# Design review: a nanobody against an immunity protein 30 domain

The starting design is a 116-residue nanobody that rests all three CDR loops on a mostly helical face of its target, an immunity protein 30 domain-containing protein from Bacteroidota. Every structure and outcome here is computed, and none is measured.

Target sequence: MDIETLVQRLNAINPNDESLYEVDAIIALLNNLDVHEAKKAIEPLLKIFERLDEGHYDGVLWSIIHGIEGLKEYEDDLIVSVNRCPNEYNLLMINRILNSGQRTFKSTDYLSLLQDLHRDNKLSPYLKGEIGDYIDRHS

Starting nanobody: EVQLVESGGGLVQPGRSLTLSCAASGFTVSDAFMGWYRQAPGKQRELVAAIYGEYINYADSVKGRFTISRDNAKNSIYLQMNSLRPEDTALYYCAADTMDTGGKYWGQGTQVTVSS

Predicted complex (target, then binder):
């Protein structure tokens, strides 16, 4: 199965219904591809988080985190995703980068990015609470 | 300090069973994404089974034969391996992801050899 078909399947996932459980099979198929081709799935995988209802929890969402991290070189796509649609999971991935000791990527300082988001009046109190916790951890 | 210690590997005949154990310290297994991975000589490490909360996932090659479980009182995870095949021969690793408080950690590995 080619990467374009796998990307179409990822884009069709509604993370708020049963189609989310297809993601494990898709990630397994990505592992059979050349890594350069498989990296094309990073943005579609991040967009699943962008469609997720706030506060929705499912252990399979961690397969997405692990899938993206395992592909490597995801930081550009992650920063774009956070700026486009900050959410529980892409912000958690920023926190995980900070946990590893990486403070910057190119022109982006991760702590500054979180601080800017924390000041954004459009974000929910729930999400601002999560961001505040990450800021406190790394300040 | 996070530590993962695997045990229970060995040499077994095809069709037999083994139980692998992974004792964790430095974190609580019920708060972590836990998994079993394996690596055969000359091959890449692959996921065998994962457990987090009520979420459980298996590699297709082991579905119906292997069972992952968690014992919170012993802060441990297990892998029950039934109907073992020569292709299950590998170094088996316990792995933990401590989620928002840390990163990914690996045990030293335990060898499983299924001789045909």
């Amino acid at each position: 199965m080619d990467i374009e078909t796998l990307v179409q399947r990822l884009n069709a996932i509604n993370p708020n219904d049963e189609s989310l459980y297809e993601v494990d099979a898709i990630i397994a198929l990505l592992n059979n591809l050349d890594v350069h081709e498989a990296k094309k799935a990073i943005e579609p995988l991040l967009k699943i988080f962008e469609r997720l209802d706030e506060g929705h929890y499912d252990g399979v969402l961690w397969s997405i985190i692990h899938g993206i991290e395992g592909l490597k070189e995801y930081e550009d796509d992650l920063i774009v995703s956070v700026n486009r649609c900050p959410n529980e999971y892409n912000l958690l991935m920023i926190n995980r980068i900070l946990n590893s000791g990486q403070r910057t990527f190119k022109s982006t300082d991760y702590l500054s990015l979180l601080q800017d988001l924390h000041r954004d009046n459009k974000l929910s109190p729930y999400l601002k609470g999560e961001i505040g916790d990450y800021i406190d951890r790394h300040s | 300090e996070v530590q993962l210690v695997e045990s229970g590997g060995g040499l077994v005949q095809p069709g037999r069973s083994l139980t692998l154990s992974c004792a964790a310290s430095g974190f609580t297994v019920s708060d972590a994404f836990m998994g079993w991975y394996r690596q055969a000589p000359g091959k890449q490490r692959e996921l065998v089974a994962a457990i987090y909360g009520e979420y459980i996932n298996y590699a297709d090659s082991v579905k119906g034969r292997f069972t992952i479980s968690r014992d919170n009182a012993k802060n441990s995870i297990y892998l029950q391996m039934n109907s073992l095949r020569p292709e299950d021969t590998a170094l088996y690793y316990c792995a933990a992801d401590t989620m928002d408080t840390g990163g990914k950690y690996w045990g030293q590995g335990t060898q499983v050899t299924v001789s045909s």

Numbering runs sequentially along each chain, with no antibody scheme. In CDR1, F33 lies against target W62 and H66. In CDR2, Y52 and Y55 cover the stretch from target Y57 to S63, while Y55 and N57 reach target D24. In CDR3, D97 pairs with target R96, M99 leans on target W62, and the backbone hydrogen-bonds to target N95, R96 and N99. This design is the first lead.

## 1. D100R

Binder D100 makes backbone hydrogen bonds to target N95 and N99. The D100R mutant is predicted to be a weaker binder than the current lead.

The arginine forms salt bridges with target E130 and D133 and lies against target L92 and Y134. However, the bond to target N99 disappears, and binder D97 loses its packing against target H66. Reaching the new partners may unseat the loop.

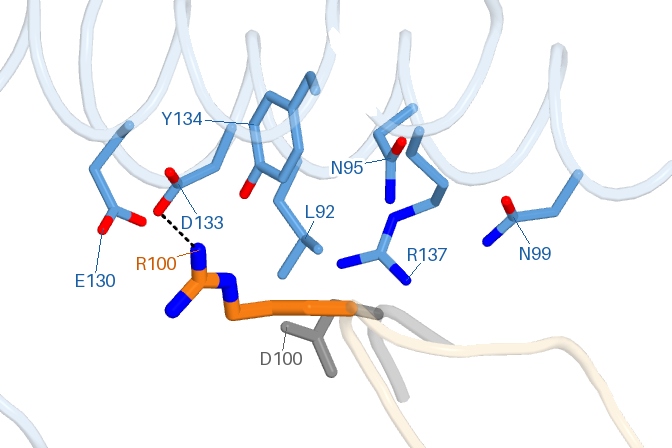
D100R, with the old side chain in gray, the new one in orange, and target residues including L92, E130, D133 and Y134 in blue. These views use one predicted model apiece and draw its polar contacts as dashes; only those that persist from model to model count as bonds in the text.

## 2. D97K

Binder D97 hydrogen-bonds to target H66 and forms a salt bridge with target R96, while sitting near the acidic target E69. With D97K, we see far looser predicted binding.

The mutant cannot be placed reliably on the target. Repulsion from target R96 probably outweighs any attraction to target E69.

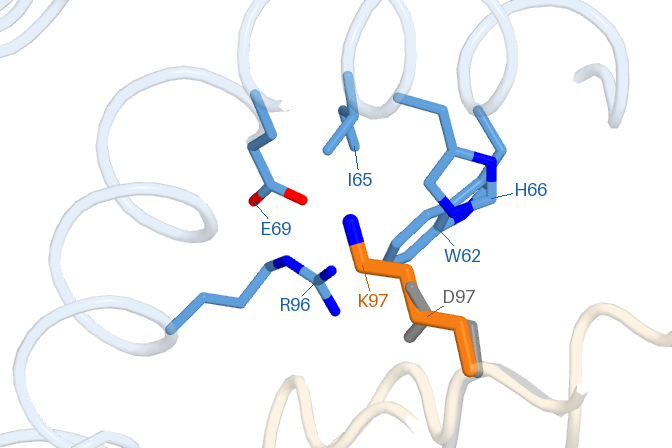
D97K laid onto the earlier design's pose, beside target W62, H66, E69 and R96.

## 3. D97N

D97N keeps the shape of the side chain that meets target H66 and R96 but removes its charge. The predicted consequence for complex formation is a loss.

The nanobody takes a different pose, with its N97 against target A25. Together with the lysine result, this suggests that the negative charge helps hold CDR3 in place.

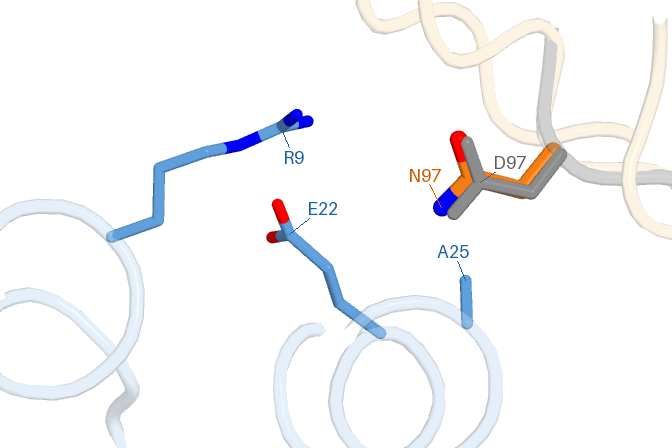
D97N with the old binder laid onto the new pose, near target R9, E22 and A25.

## 4. Y55V/G102H

Binder Y55 hydrogen-bonds to target D24 and S63 and covers target G59 and V60, while the backbone of binder G102 bonds to target N99. The Y55V/G102H mutant is modelled as a much weaker binder than the current lead.

No dependable pose emerges. Valine lacks the tyrosine's reach and hydroxyl, and histidine may restrict the loop, but the two effects cannot be separated.

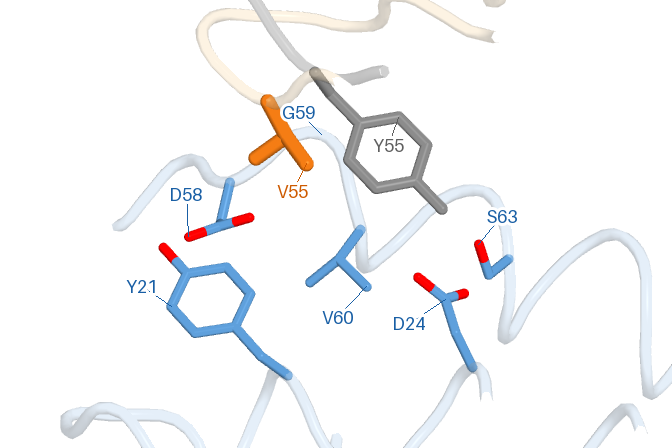
Y55V beside target D24, G59, V60 and S63.

## 5. Y52L/D100R

Binder Y52 hydrogen-bonds to target Y57 and contacts target G59 and W62, while binder D100 bonds through its backbone to target N95 and N99. Introducing Y52L/D100R gives tighter predicted binding, and this mutant becomes the current lead.

Binder L52 keeps only the contact with target W62. Binder R100 retains both backbone bonds, lies along target L92 and Y134, and pairs with target E130. Since D100R alone is unfavorable, Y52L makes the difference in this background, perhaps because a smaller side chain lets the loops settle together. Whether leucine would help without the arginine is untested.

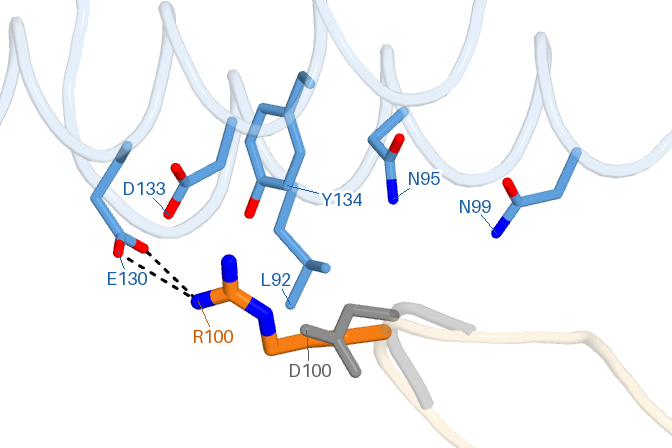
D100R among target L92, N95, N99, E130 and Y134.

## 6. K104T

K104T shortens and neutralizes a CDR3 side chain that rests on target H66. The computed effect on complex formation is a large loss.

The threonine only grazes target H66 and R96, and the pose shifts. Binder M99 gains contact with target Y57 but loses its backbone bond to target R96, and binder D97 no longer packs against target H66. The long lysine may brace this part of the loop.

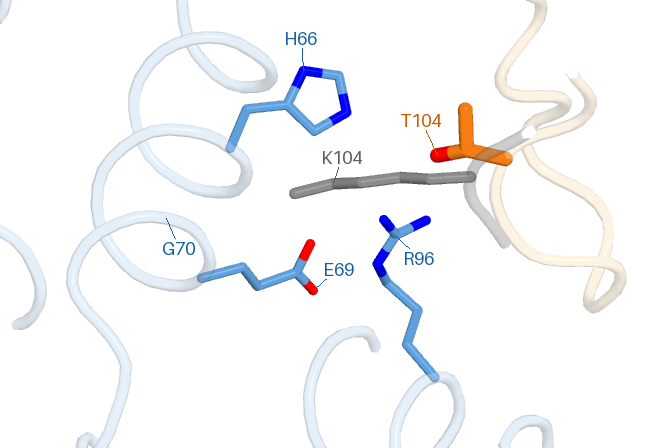
K104T near target H66, E69, G70 and R96.

## 7. T101M

Binder T101, in the middle of CDR3, sits against target R137. The T101M mutant is expected to bind far more weakly than the current lead.

The backbone bond to target R96 moves from binder M99 to M101, and binder R100 loses its contact with target L92 and its bond to target N95. New packing, of binder L52 on target G59 and binder M99 on target L92, apparently does not compensate. The small, branched threonine may support a better-fitting loop shape.

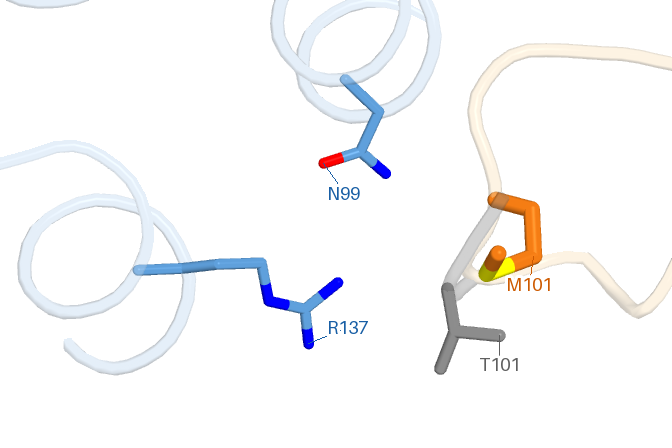
T101M beside target N99 and R137.

## 8. Y55M

In CDR2, Y55 combines hydrogen bonds to target D24 and S63 with packing over target G59 and V60. If we introduce Y55M, predicted binding becomes much looser.

The mutant has no convincing placement. Methionine is hydrophobic but offers neither a flat ring nor a hydroxyl, and this partly polar patch probably uses both.

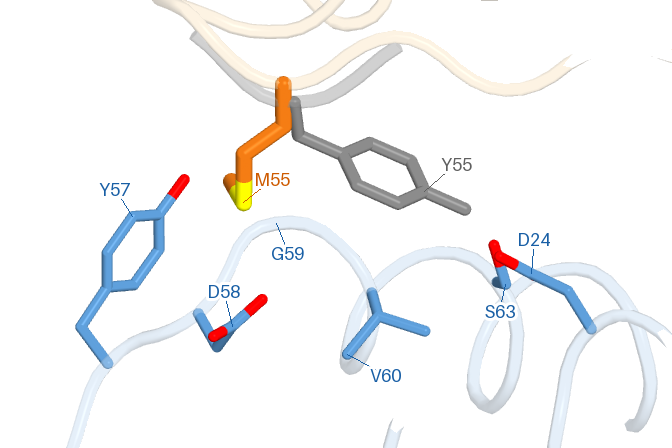
Y55M laid onto the earlier design's pose, with target D24, G59, V60 and S63.

## 9. F33N

F33N puts a small amide in place of the CDR1 ring that lies against target W62 and H66. The modelled result is a large loss in complex formation.

The pose is too uncertain to assign contacts. Asparagine probably offers too little surface to the two target rings and is costly to remove from water.

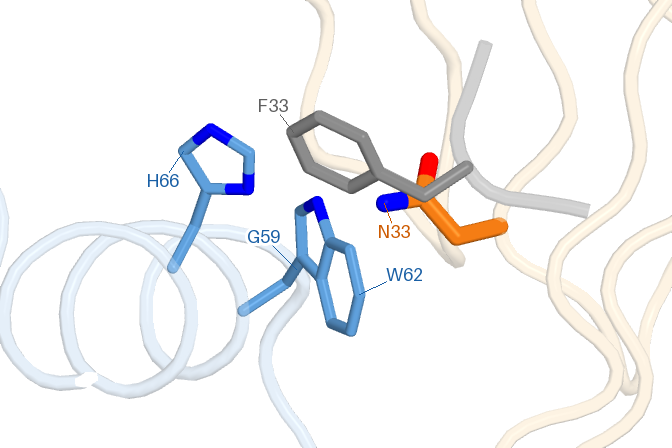
F33N beside target G59, W62 and H66.

## 10. F33Y

F33Y adds a hydroxyl to the same binder ring facing target W62 and H66. This mutant is predicted to be a stronger binder than the current lead and replaces it.

The tyrosine keeps both contacts, consistent with a preference for an aromatic side chain. No new hydrogen bond appears, so the contacts do not explain the gain.

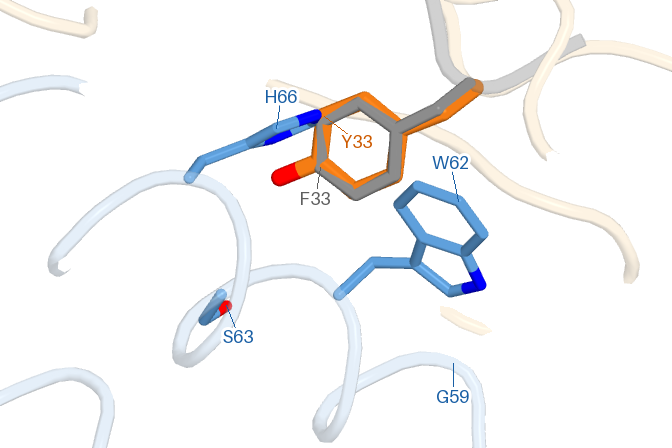
F33Y beside target G59, W62, S63 and H66.

## 11. G102Y

Binder G102 meets target N99 through a backbone hydrogen bond. With G102Y, we see far looser computed binding.

The ring lies against target E69 and Y74, and the backbone now bonds to that of target R96. Binder T101 also gains contacts with target R96 and N99. These additions do not explain the decline, though fitting a bulky residue in place of glycine may strain the loop.

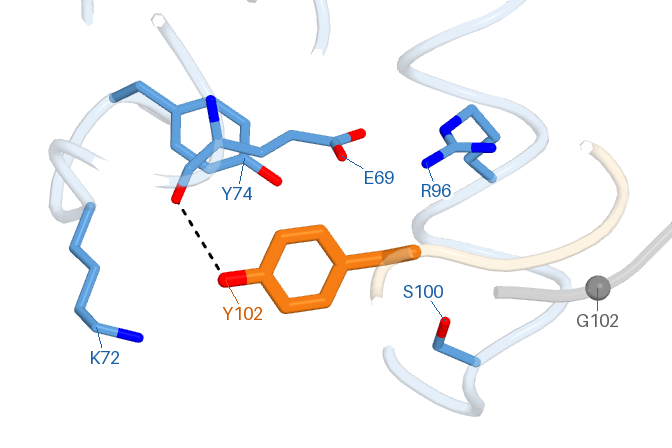
G102Y with the old binder laid onto the new pose, near target E69, Y74 and R96.

## 12. Y55T

Y55T keeps a hydroxyl at the CDR2 position that bonds to target D24 and S63, but on a shorter side chain. For complex formation, the prediction is a large loss.

The threonine merely brushes target D58, G59 and V60, and both hydrogen bonds are gone. The hydroxyl seems to need the ring to carry it to its partners.

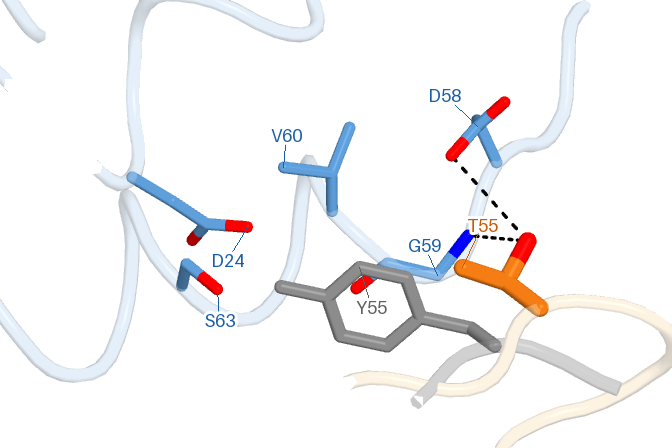
Y55T near target D24, D58, G59, V60 and S63.

## 13. G103D

Binder G103, in CDR3, makes only glancing contact with target R96. The G103D mutant is modelled as a stronger binder than the current lead and is carried forward.

The aspartate hydrogen-bonds to target N99 and forms a salt bridge with target R137. The gain likely comes from giving a little-used position a side chain that complements both.

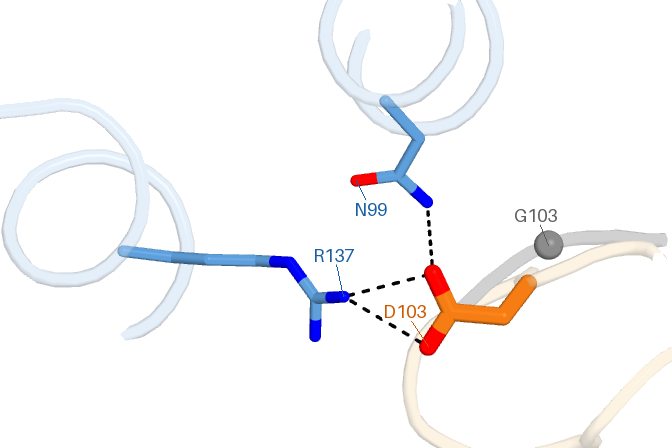
G103D with the old binder laid onto the new pose, beside target N99 and R137.

## 14. D97Y

In the current lead, D97 touches target W62, hydrogen-bonds to target H66 and pairs with target R96. Introducing D97Y makes predicted binding far looser.

No reliable complex is obtained. Tyrosine adds bulk and, like lysine and asparagine, cannot form the salt bridge, which again points to a need for negative charge.

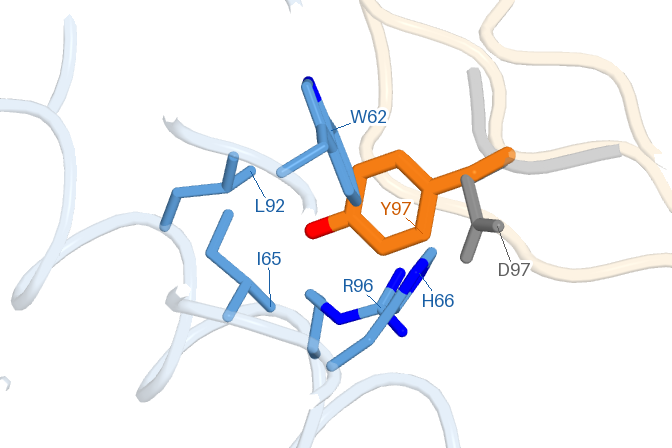
D97Y laid onto the earlier design's pose, among target W62, H66, L92 and R96.

## 15. R100M/D103Q

R100M/D103Q removes two CDR3 charges. Binder R100 by now only skims target L92, E130 and Y134, whereas binder D103 engages target N99 and R137. The predicted effect on complex formation is essentially nil, and the current lead stays.

The methionine makes faint contact with target Y134, while the glutamine rests on target N99 and hydrogen-bonds to target R137. Position 100 may contribute little here, and a neutral polar residue may suffice at 103, although opposing effects could also cancel.

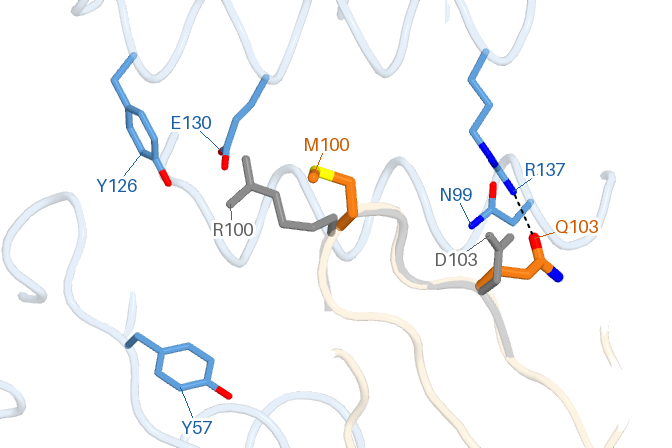
R100M/D103Q with target residues including N99, E130 and R137.

## The final design and what the target wants

The best design is F33Y/Y52L/D100R/G103D. It is predicted to bind far better than the start, and its interface is modelled with confidence.

Final nanobody: EVQLVESGGGLVQPGRSLTLSCAASGFTVSDAYMGWYRQAPGKQRELVAAILGEYINYADSVKGRFTISRDNAKNSIYLQMNSLRPEDTALYYCAADTMRTGDKYWGQGTQVTVSS

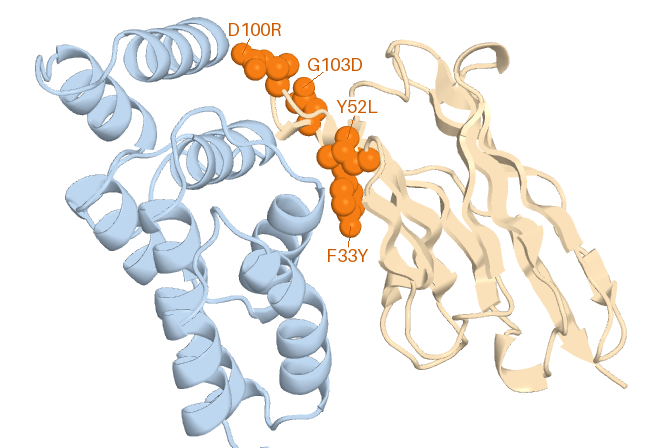
The whole final complex, with the target in pale blue, the binder in pale orange and the side chains that differ from the start as orange spheres.

The predictions favor three anchors on the binder. Position 33 calls for an aromatic ring, preferably tyrosine, against target W62 and H66. Position 55 calls for tyrosine, which covers target G59 and V60 while reaching target D24 and S63. Position 97 calls for aspartate, facing target H66 and R96.

Around these, the predictions favor leucine at binder position 52, at least alongside R100, and an acidic or possibly neutral polar side chain at 103 to meet target N99 and R137. Binder T101 and G102, whose backbones end up bonding to target N95, R96 and N99, are best kept. So is binder K104, despite its nearness to the like-charged target R96.

The predictions argue against giving up the binder's rings at 33 and 55, removing its charge at 97, or adding bulk at 101 and 102. New side-chain contacts appear to be worth little when they disturb the hydrogen bonds that seat CDR3.